Fitting a nanobody to a halobacterial dihydrofolate reductase

This site asks a binder to handle two kinds of chemistry at once. Its loops present acidic side chains and exposed backbone, whose polar groups need partners once water is pushed away. Its helices set greasy side chains among polar and charged ones. The target is dihydrofolate reductase from Halobacteria, and the binder is a nanobody (VHH). Every structure and outcome here is computed, and none comes from a binding experiment.

Target sequence: MAGDSASSMEIALIAAVAENRVIGDDGGMPWHYPADLAHFKETTMGHPVIMGRVTYESIAGQLGGPLPGRTNVVVTRSGVDAPDEVVQVGSVDAAVEAAAEVAAETGAETAFVAGGATVYEAFLDRADRLVLTEVPGEPEGDTRFPERDPAAWTEVEREREGELSFVTYERR

Starting nanobody: QLQLVESGGGLVQAGGSLRLSCTASGSYGNMGWFRQGPGKEREFVAVITGSGRNTYYVDSVKGRFTISRDNAKNTLYLQMNSLKSEDTAVYYCAALSNFDPEDQYWGKGTRVTVSS

A model of the two together, with the target as the first chain:
Amino acid sequence: MAGDSASSMEIALIAAVAENRVIGDDGGMPWHYPADLAHFKETTMGHPVIMGRVTYESIAGQLGGPLPGRTNVVVTRSGVDAPDEVVQVGSVDAAVEAAAEVAAETGAETAFVAGGATVYEAFLDRADRLVLTEVPGEPEGDTRFPERDPAAWTEVEREREGELSFVTYERR
Amino acid sequence: QLQLVESGGGLVQAGGSLRLSCTASGSYGNMGWFRQGPGKEREFVAVITGSGRNTYYVDSVKGRFTISRDNAKNTLYLQMNSLKSEDTAVYYCAALSNFDPEDQYWGKGTRVTVSS
């Protein structure tokens, strides 16, 4: 039974973000916080996850395949070497459409965008929510979360765990 | 399957130095050192990013230990200076996933004993 999931599906950006907005360095994260890894896995499990080619390749290199239990939707014009279950699309619009089809089939209400920086920037204007982990410090890095207008976003949830804060913003 | 082999452990007097090495069977992103003292749980010591540009240390070793890597040799190092008896432990090399806390690779460890 198909629901009205295309018109009701939310898009959420999910990221761990340092104080200087760094999100990555050389295909990885310049920190080690198991609580954030667990939070990412728990939050995204069962949902479509949209990502860029570099992010997918980092995942596949570390895990030996795509994120398990989540439909991986990879935005790439040149393609990526991936198993058949990975959905490859050439545009933001095609990624949203693919994620909505998966959500309709699975009952998921949210598509998550997991980076990298170019993909976050491309999806920021479409996002309904930001699910951010505030990571302390100013590490060196080669990728950053996009700047945003703070007036466009309202903090709706905050939970501290150790040195981390898990924060959700909604679009005003 | 990524394999990690540590070496360089041994007996050393307090105030002394050791350099641990870990050879990986292939390249990996973030790597680190952990240790387990007698009767204790394994604890984090240090981590280094794939590029080598960022490091992080547990407070008890800051200023005394230096993590580094040689990516051409797939080798991770831990330079341990000003050793103390509380540094006595089995030291483990780890390859650390950025995406799944359960998908990590461990070496078998190398023993460091610091005598007073």

Numbering runs sequentially along each chain and follows no antibody scheme. Residues belong to the binder unless marked as the target's. Each round alters the template, meaning the best design so far, and is compared with it.

Round 1. Q: N54 rests on target P30 and hydrogen-bonds to the backbone of target E140. N98 lies against target M29 and Q62, with its backbone hydrogen-bonded to the latter. What do N54H and N98L do together? A: Computed binding goes down sharply, and the variant has no reliable predicted placement. Losing two small amides may disrupt polar contacts, but this round cannot divide the blame.

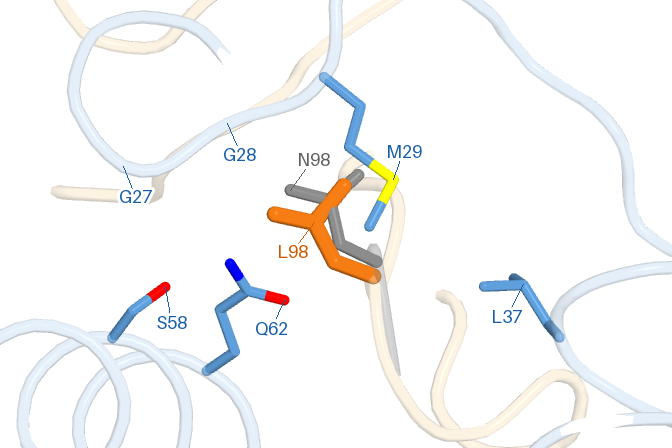
N98L is shown near target M29 and Q62, with the old side chain gray, the new one orange and target residues blue. In every panel, a dashed line is a polar contact in that particular model; the discussion ignores those that don't recur across predictions.

Round 2. Q: What does N54H do alone, replacing the asparagine that meets target P30 and E140? A: The variant ranks worse, and its position on the target is uncertain. A histidine ring may be unable to reproduce the amide's hydrogen-bond geometry. The milder drop suggests that N98L added to the loss in round 1.

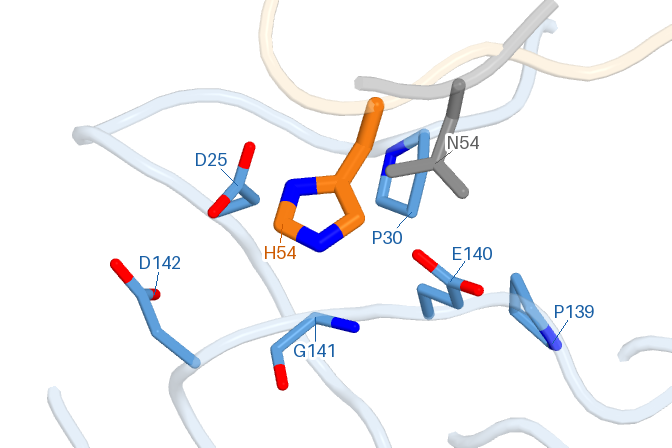
N54H is shown among target P30, P139 and E140.

Round 3. Q: Y28 leans on Q62 in a target helix. How does Y28V fare? A: The modelled interaction gets weaker. No dependable complex emerges, but short, branched valine probably cannot reach the glutamine as the broad aromatic ring does.

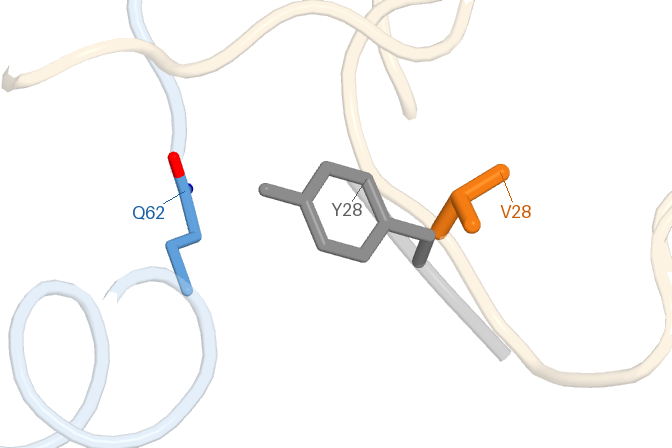
Y28V is shown beside target Q62.

Round 4. Q: E102 forms a salt bridge with K41 in a target helix. What follows from E102R? A: The design ranks far worse and cannot be placed with confidence. The likely cause is charge reversal, which replaces attraction to the lysine with repulsion.

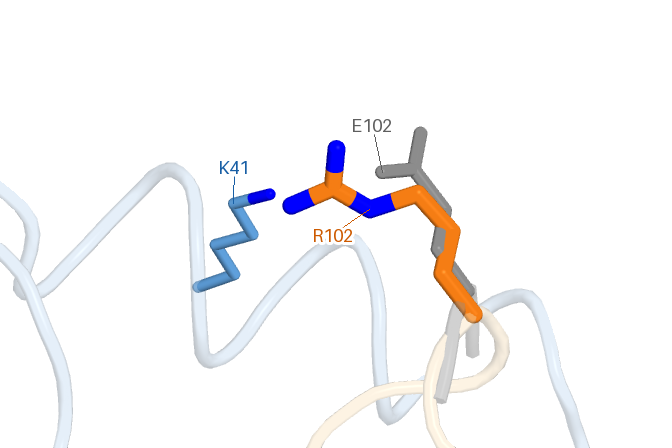
E102R is shown beside target K41.

Round 5. Q: Y56 makes no consistent contact with the target in this template. What does Y56P change? A: Computed binding stays about level, so the template keeps tyrosine. The new proline grazes target P30, and binder F34 gains contact with target H32. There was apparently little interaction to lose at this position in the starting design.

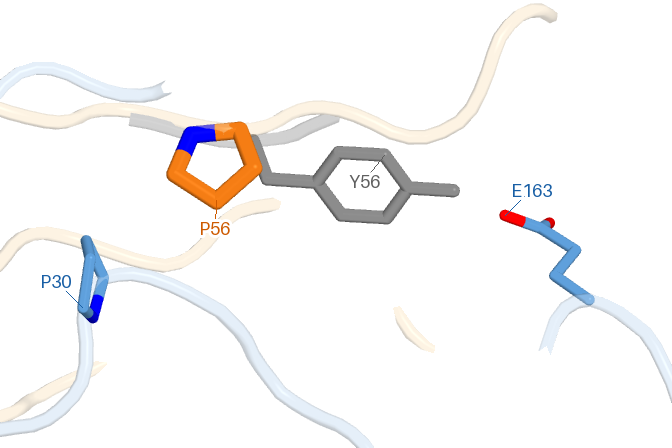
Y56P is shown with target P30 and E163.

Round 6. Q: Y105 only brushes target Q62, while N54 meets target P30 and E140. What happens when Y105T accompanies N54H? A: The pair ranks worse, leaving no trustworthy view of its contacts. Since N54H alone gives a similar result, the histidine could account for the loss, and the threonine offers no evident rescue.

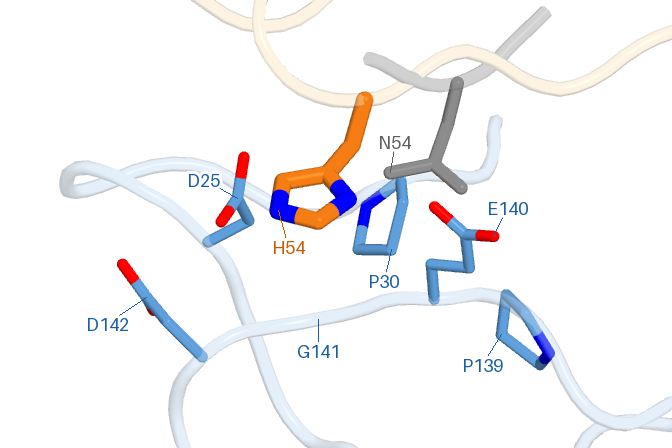
N54H is shown with target D25, P30 and E140.

Round 7. Q: F99 nestles among the target's helical residues S58, I59, Q62 and L63, and P101 rests on target L37. What do F99L and P101V do? A: The modelled interaction gets much weaker, with no clear binding arrangement. Leucine offers less surface than phenylalanine, and valine lacks proline's restraint on the backbone. Either change, or both, could loosen this binder loop's fit.

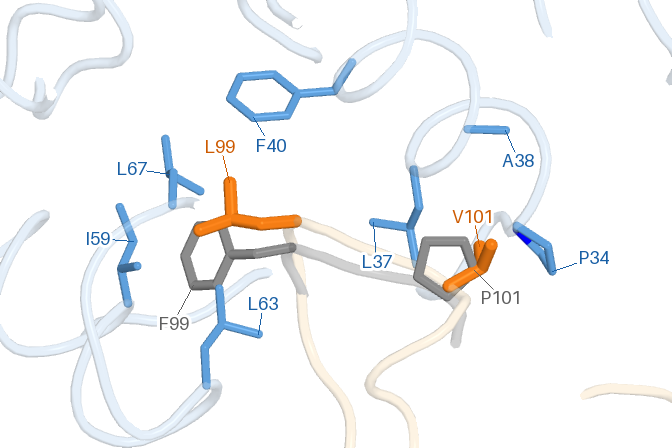
F99L and P101V are shown near target L37, I59 and L63.

Round 8. Q: N54D keeps the shape of the side chain that meets target P30 and the backbone of target E140, but adds a negative charge. How does it compare? A: Computed binding goes down, and the new contacts are unresolved. Aspartate lacks the amide's hydrogen-bond donor and may be repelled by the acidic loop. Taken with the histidine result, this suggests that both shape and bonding pattern matter here.

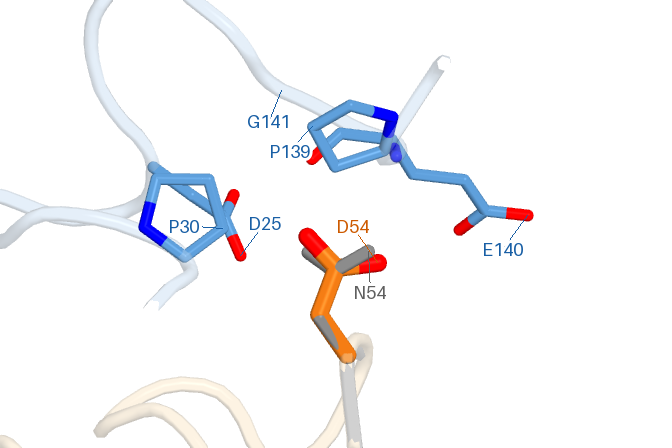
N54D is shown near target P30 and E140, with the variant laid onto the earlier design's pose.

Round 9. Q: R53 makes salt bridges with D25 and D142 on the target's strands. What is the effect of R53N? A: The ranking is essentially unchanged, and arginine stays in the template. N53 lies against target E140 instead. The bridges may bring little net benefit because water competes for the charges, or the new contact may offset their loss.

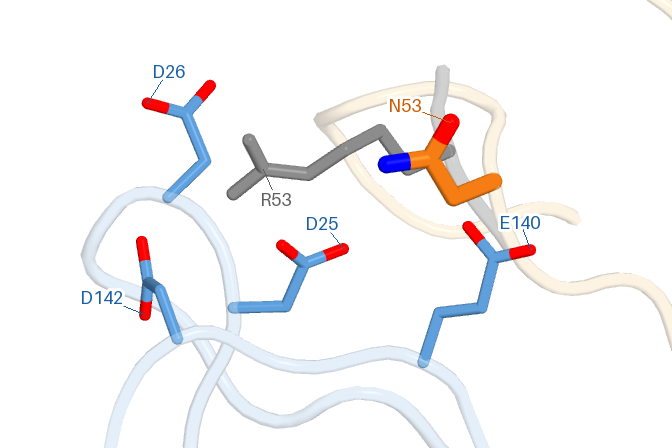
R53N is shown with target D25, E140 and D142.

Round 10. Q: T49 sits against P30 in a target loop. What comes of removing a methyl group through T49S? A: The design ranks better and becomes the template. S49 still touches target P30. Elsewhere, N54 gains packing against target P139 and D100 against target K41, while S51 loses contact with target D26. The smaller side chain may let the surrounding interface settle more comfortably.

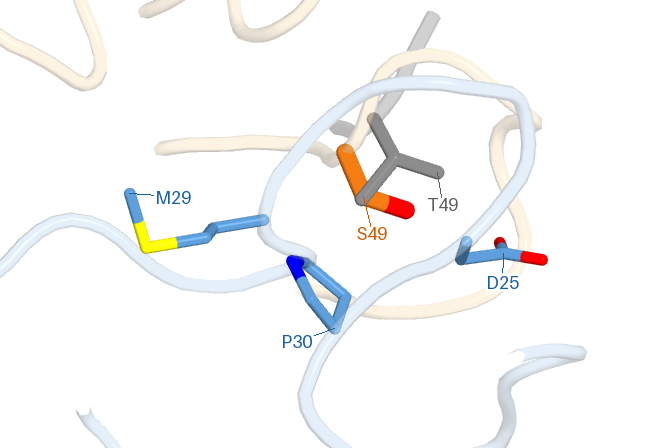
T49S is shown near target D25, M29 and P30.

Round 11. Q: In the new template, N98 still touches target M29 and Q62 and hydrogen-bonds through its backbone to that glutamine. What does N98L do by itself? A: Computed binding goes down steeply, and no convincing complex is predicted. Leucine's side chain cannot form hydrogen bonds, so it probably suits a space bordered by polar groups poorly. Its bulk may also displace the binder's backbone.

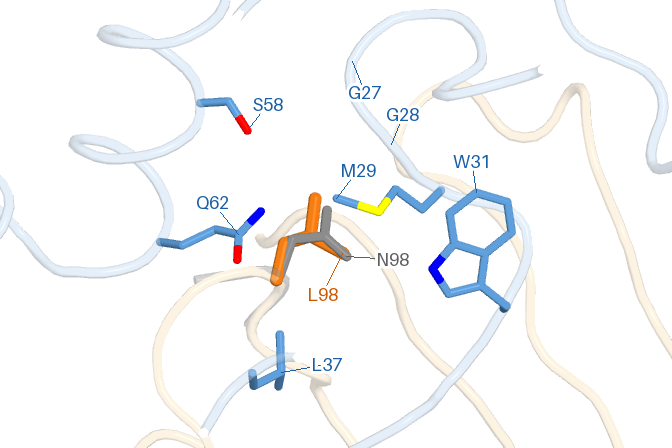
N98L is shown among target G28, M29, W31 and Q62.

Round 12. Q: P101 contacts target L37. How does P101G turn out? A: The modelled interaction gets weaker. Glycine keeps no lasting contact, and neighbouring D100 switches its salt bridge from target K41 to target R70. Proline probably supplies both a nonpolar surface for the leucine and stiffness that holds the loop in position.

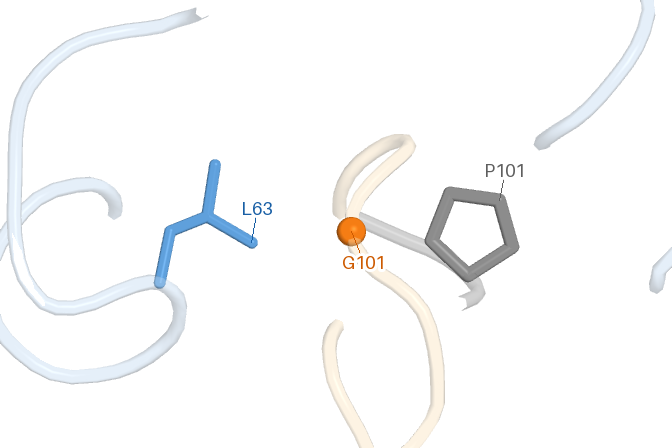
P101G is shown near target L63, with the old binder laid onto the new pose.

Round 13. Q: F99 now touches target M29, S58, I59 and Q62. What happens with F99E? A: This variant ranks far worse, and its placement is unreliable. Glutamate removes the aromatic surface and would put a charge into a partly greasy patch, where shedding its water is likely to be costly.

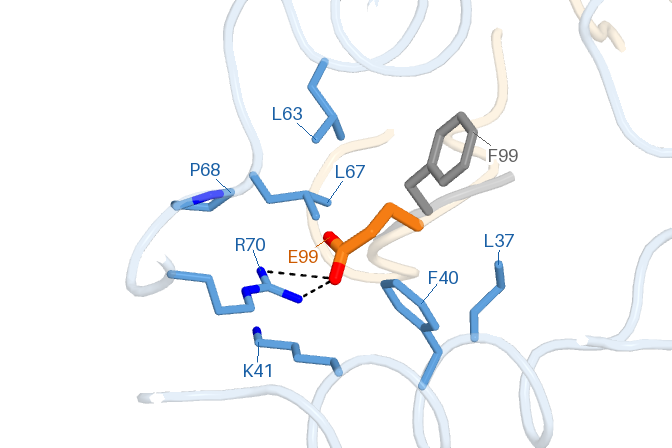
F99E is shown with target L37, F40, L63 and L67.

Round 14. Q: N98 lies between target M29 and Q62, its backbone bonded to the glutamine. What does N98D do? A: Computed binding goes up, and D98 joins S49 in the template. Aspartate keeps the old contacts, touches target G28, and adds hydrogen bonds to target Q62 and the backbone of target M29. Its two accepting oxygens seem well matched to these donors. That apparently outweighs the packing lost between N54 and target P30 and between D100 and target K41.

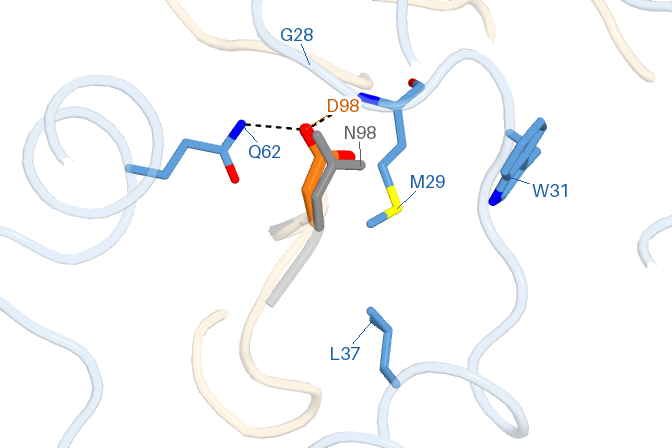
N98D is shown among target G28, M29 and Q62.

Round 15. Q: S49 touches target P30, while D98 touches target G28 and hydrogen-bonds to target M29 and Q62. What do S49T and D98V do together? A: The modelled interaction gets far weaker, with no settled arrangement to inspect. S49T undoes an earlier gain, and valine cannot make aspartate's side-chain hydrogen bonds. The leucine result at position 98 makes valine a plausible contributor, though its share is not isolated.

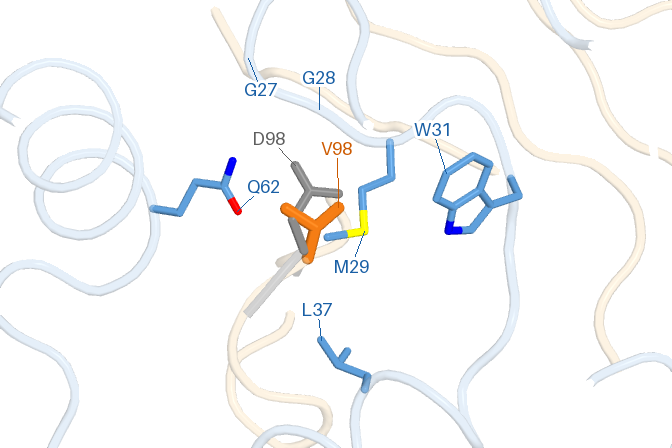
D98V is shown near target G28, M29 and Q62.

Round 16. Q: Y28 rests on target Q62. In this template, Y56 hydrogen-bonds to the backbone of target P30 and lies against target W31. How do Y28D and Y56N fare? A: The pair ranks worse. D28 has no stable contact, N56 only skims target Y33, and D98 loses touch with target G28. Both replacements seem too short to do the tyrosines' work, although their separate costs are unknown.

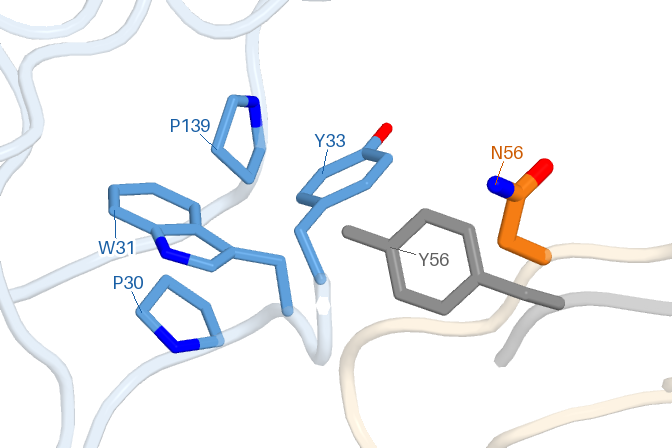
Y56N is shown with target P30, W31 and Y33.

Round 17. Q: F99 contacts target S58, I59, Q62 and L63, and D103 also rests on target L63. What follows from F99Y with D103A? A: Computed binding goes up, and both substitutions are kept. Y99 packs against target S58, I59 and Q62 and adds a hydrogen bond to that serine. A103 scarcely reaches target L63, and D98 loses its contact with target G28. The added hydroxyl is a plausible source of the gain, but removing the charge at position 103 may also contribute.

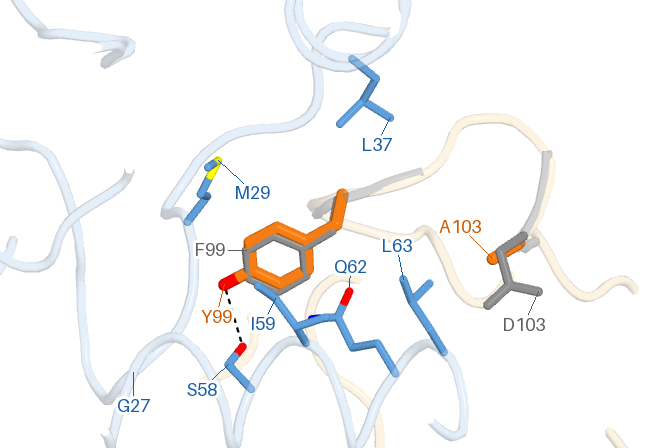
F99Y and D103A are shown near target S58, I59, Q62 and L63.

The best design overall carries T49S, N98D, F99Y and D103A. It ranks far better than the start, and its interface is predicted with confidence.

Final nanobody: QLQLVESGGGLVQAGGSLRLSCTASGSYGNMGWFRQGPGKEREFVAVISGSGRNTYYVDSVKGRFTISRDNAKNTLYLQMNSLKSEDTAVYYCAALSDYDPEAQYWGKGTRVTVSS

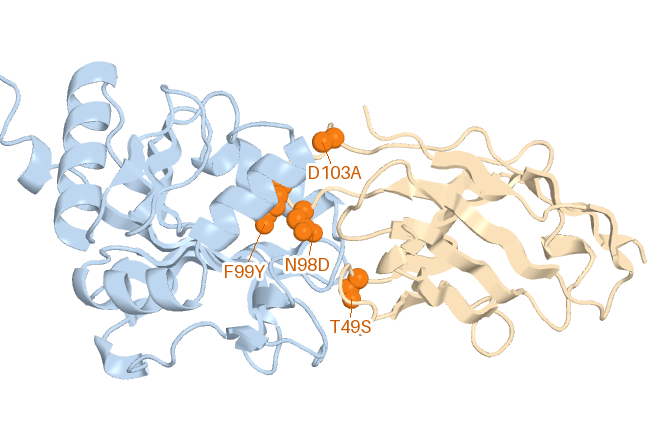
The whole final complex is shown with the target pale blue, the binder pale orange and the side chains that differ from the start as orange spheres.

What this target wants from a binder

The predictions favor a binder loop that joins polar bonding to aromatic packing. At position 98 they prefer aspartate, which hydrogen-bonds to target M29 and Q62. At position 99 they favor an aromatic ring against target S58, I59 and Q62, with tyrosine ranking best in the company of A103. Proline at position 101 covers target L37, while neighbouring D100 pairs with target K41, although D100 itself is never varied.

Along the target's loops, the predictions favor a small serine at position 49 and a neutral asparagine at position 54. Tyrosine suits position 28, where it reaches target Q62. Y56 contacts target P30 and W31 in the final model, but its individual value is uncertain. R53 is replaceable in the starting design despite its salt bridges, so a visible contact need not be an essential one.

The predictions disfavor greasy side chains at position 98, glutamate at 99, glycine at 101, histidine or aspartate at 54, and short side chains at 28. They also argue against arginine at position 102 near target K41, even though the E102 salt bridge is absent from the final model. Charge is best judged locally: the same asparagine-to-aspartate substitution raises computed binding at position 98 and lowers it at position 54.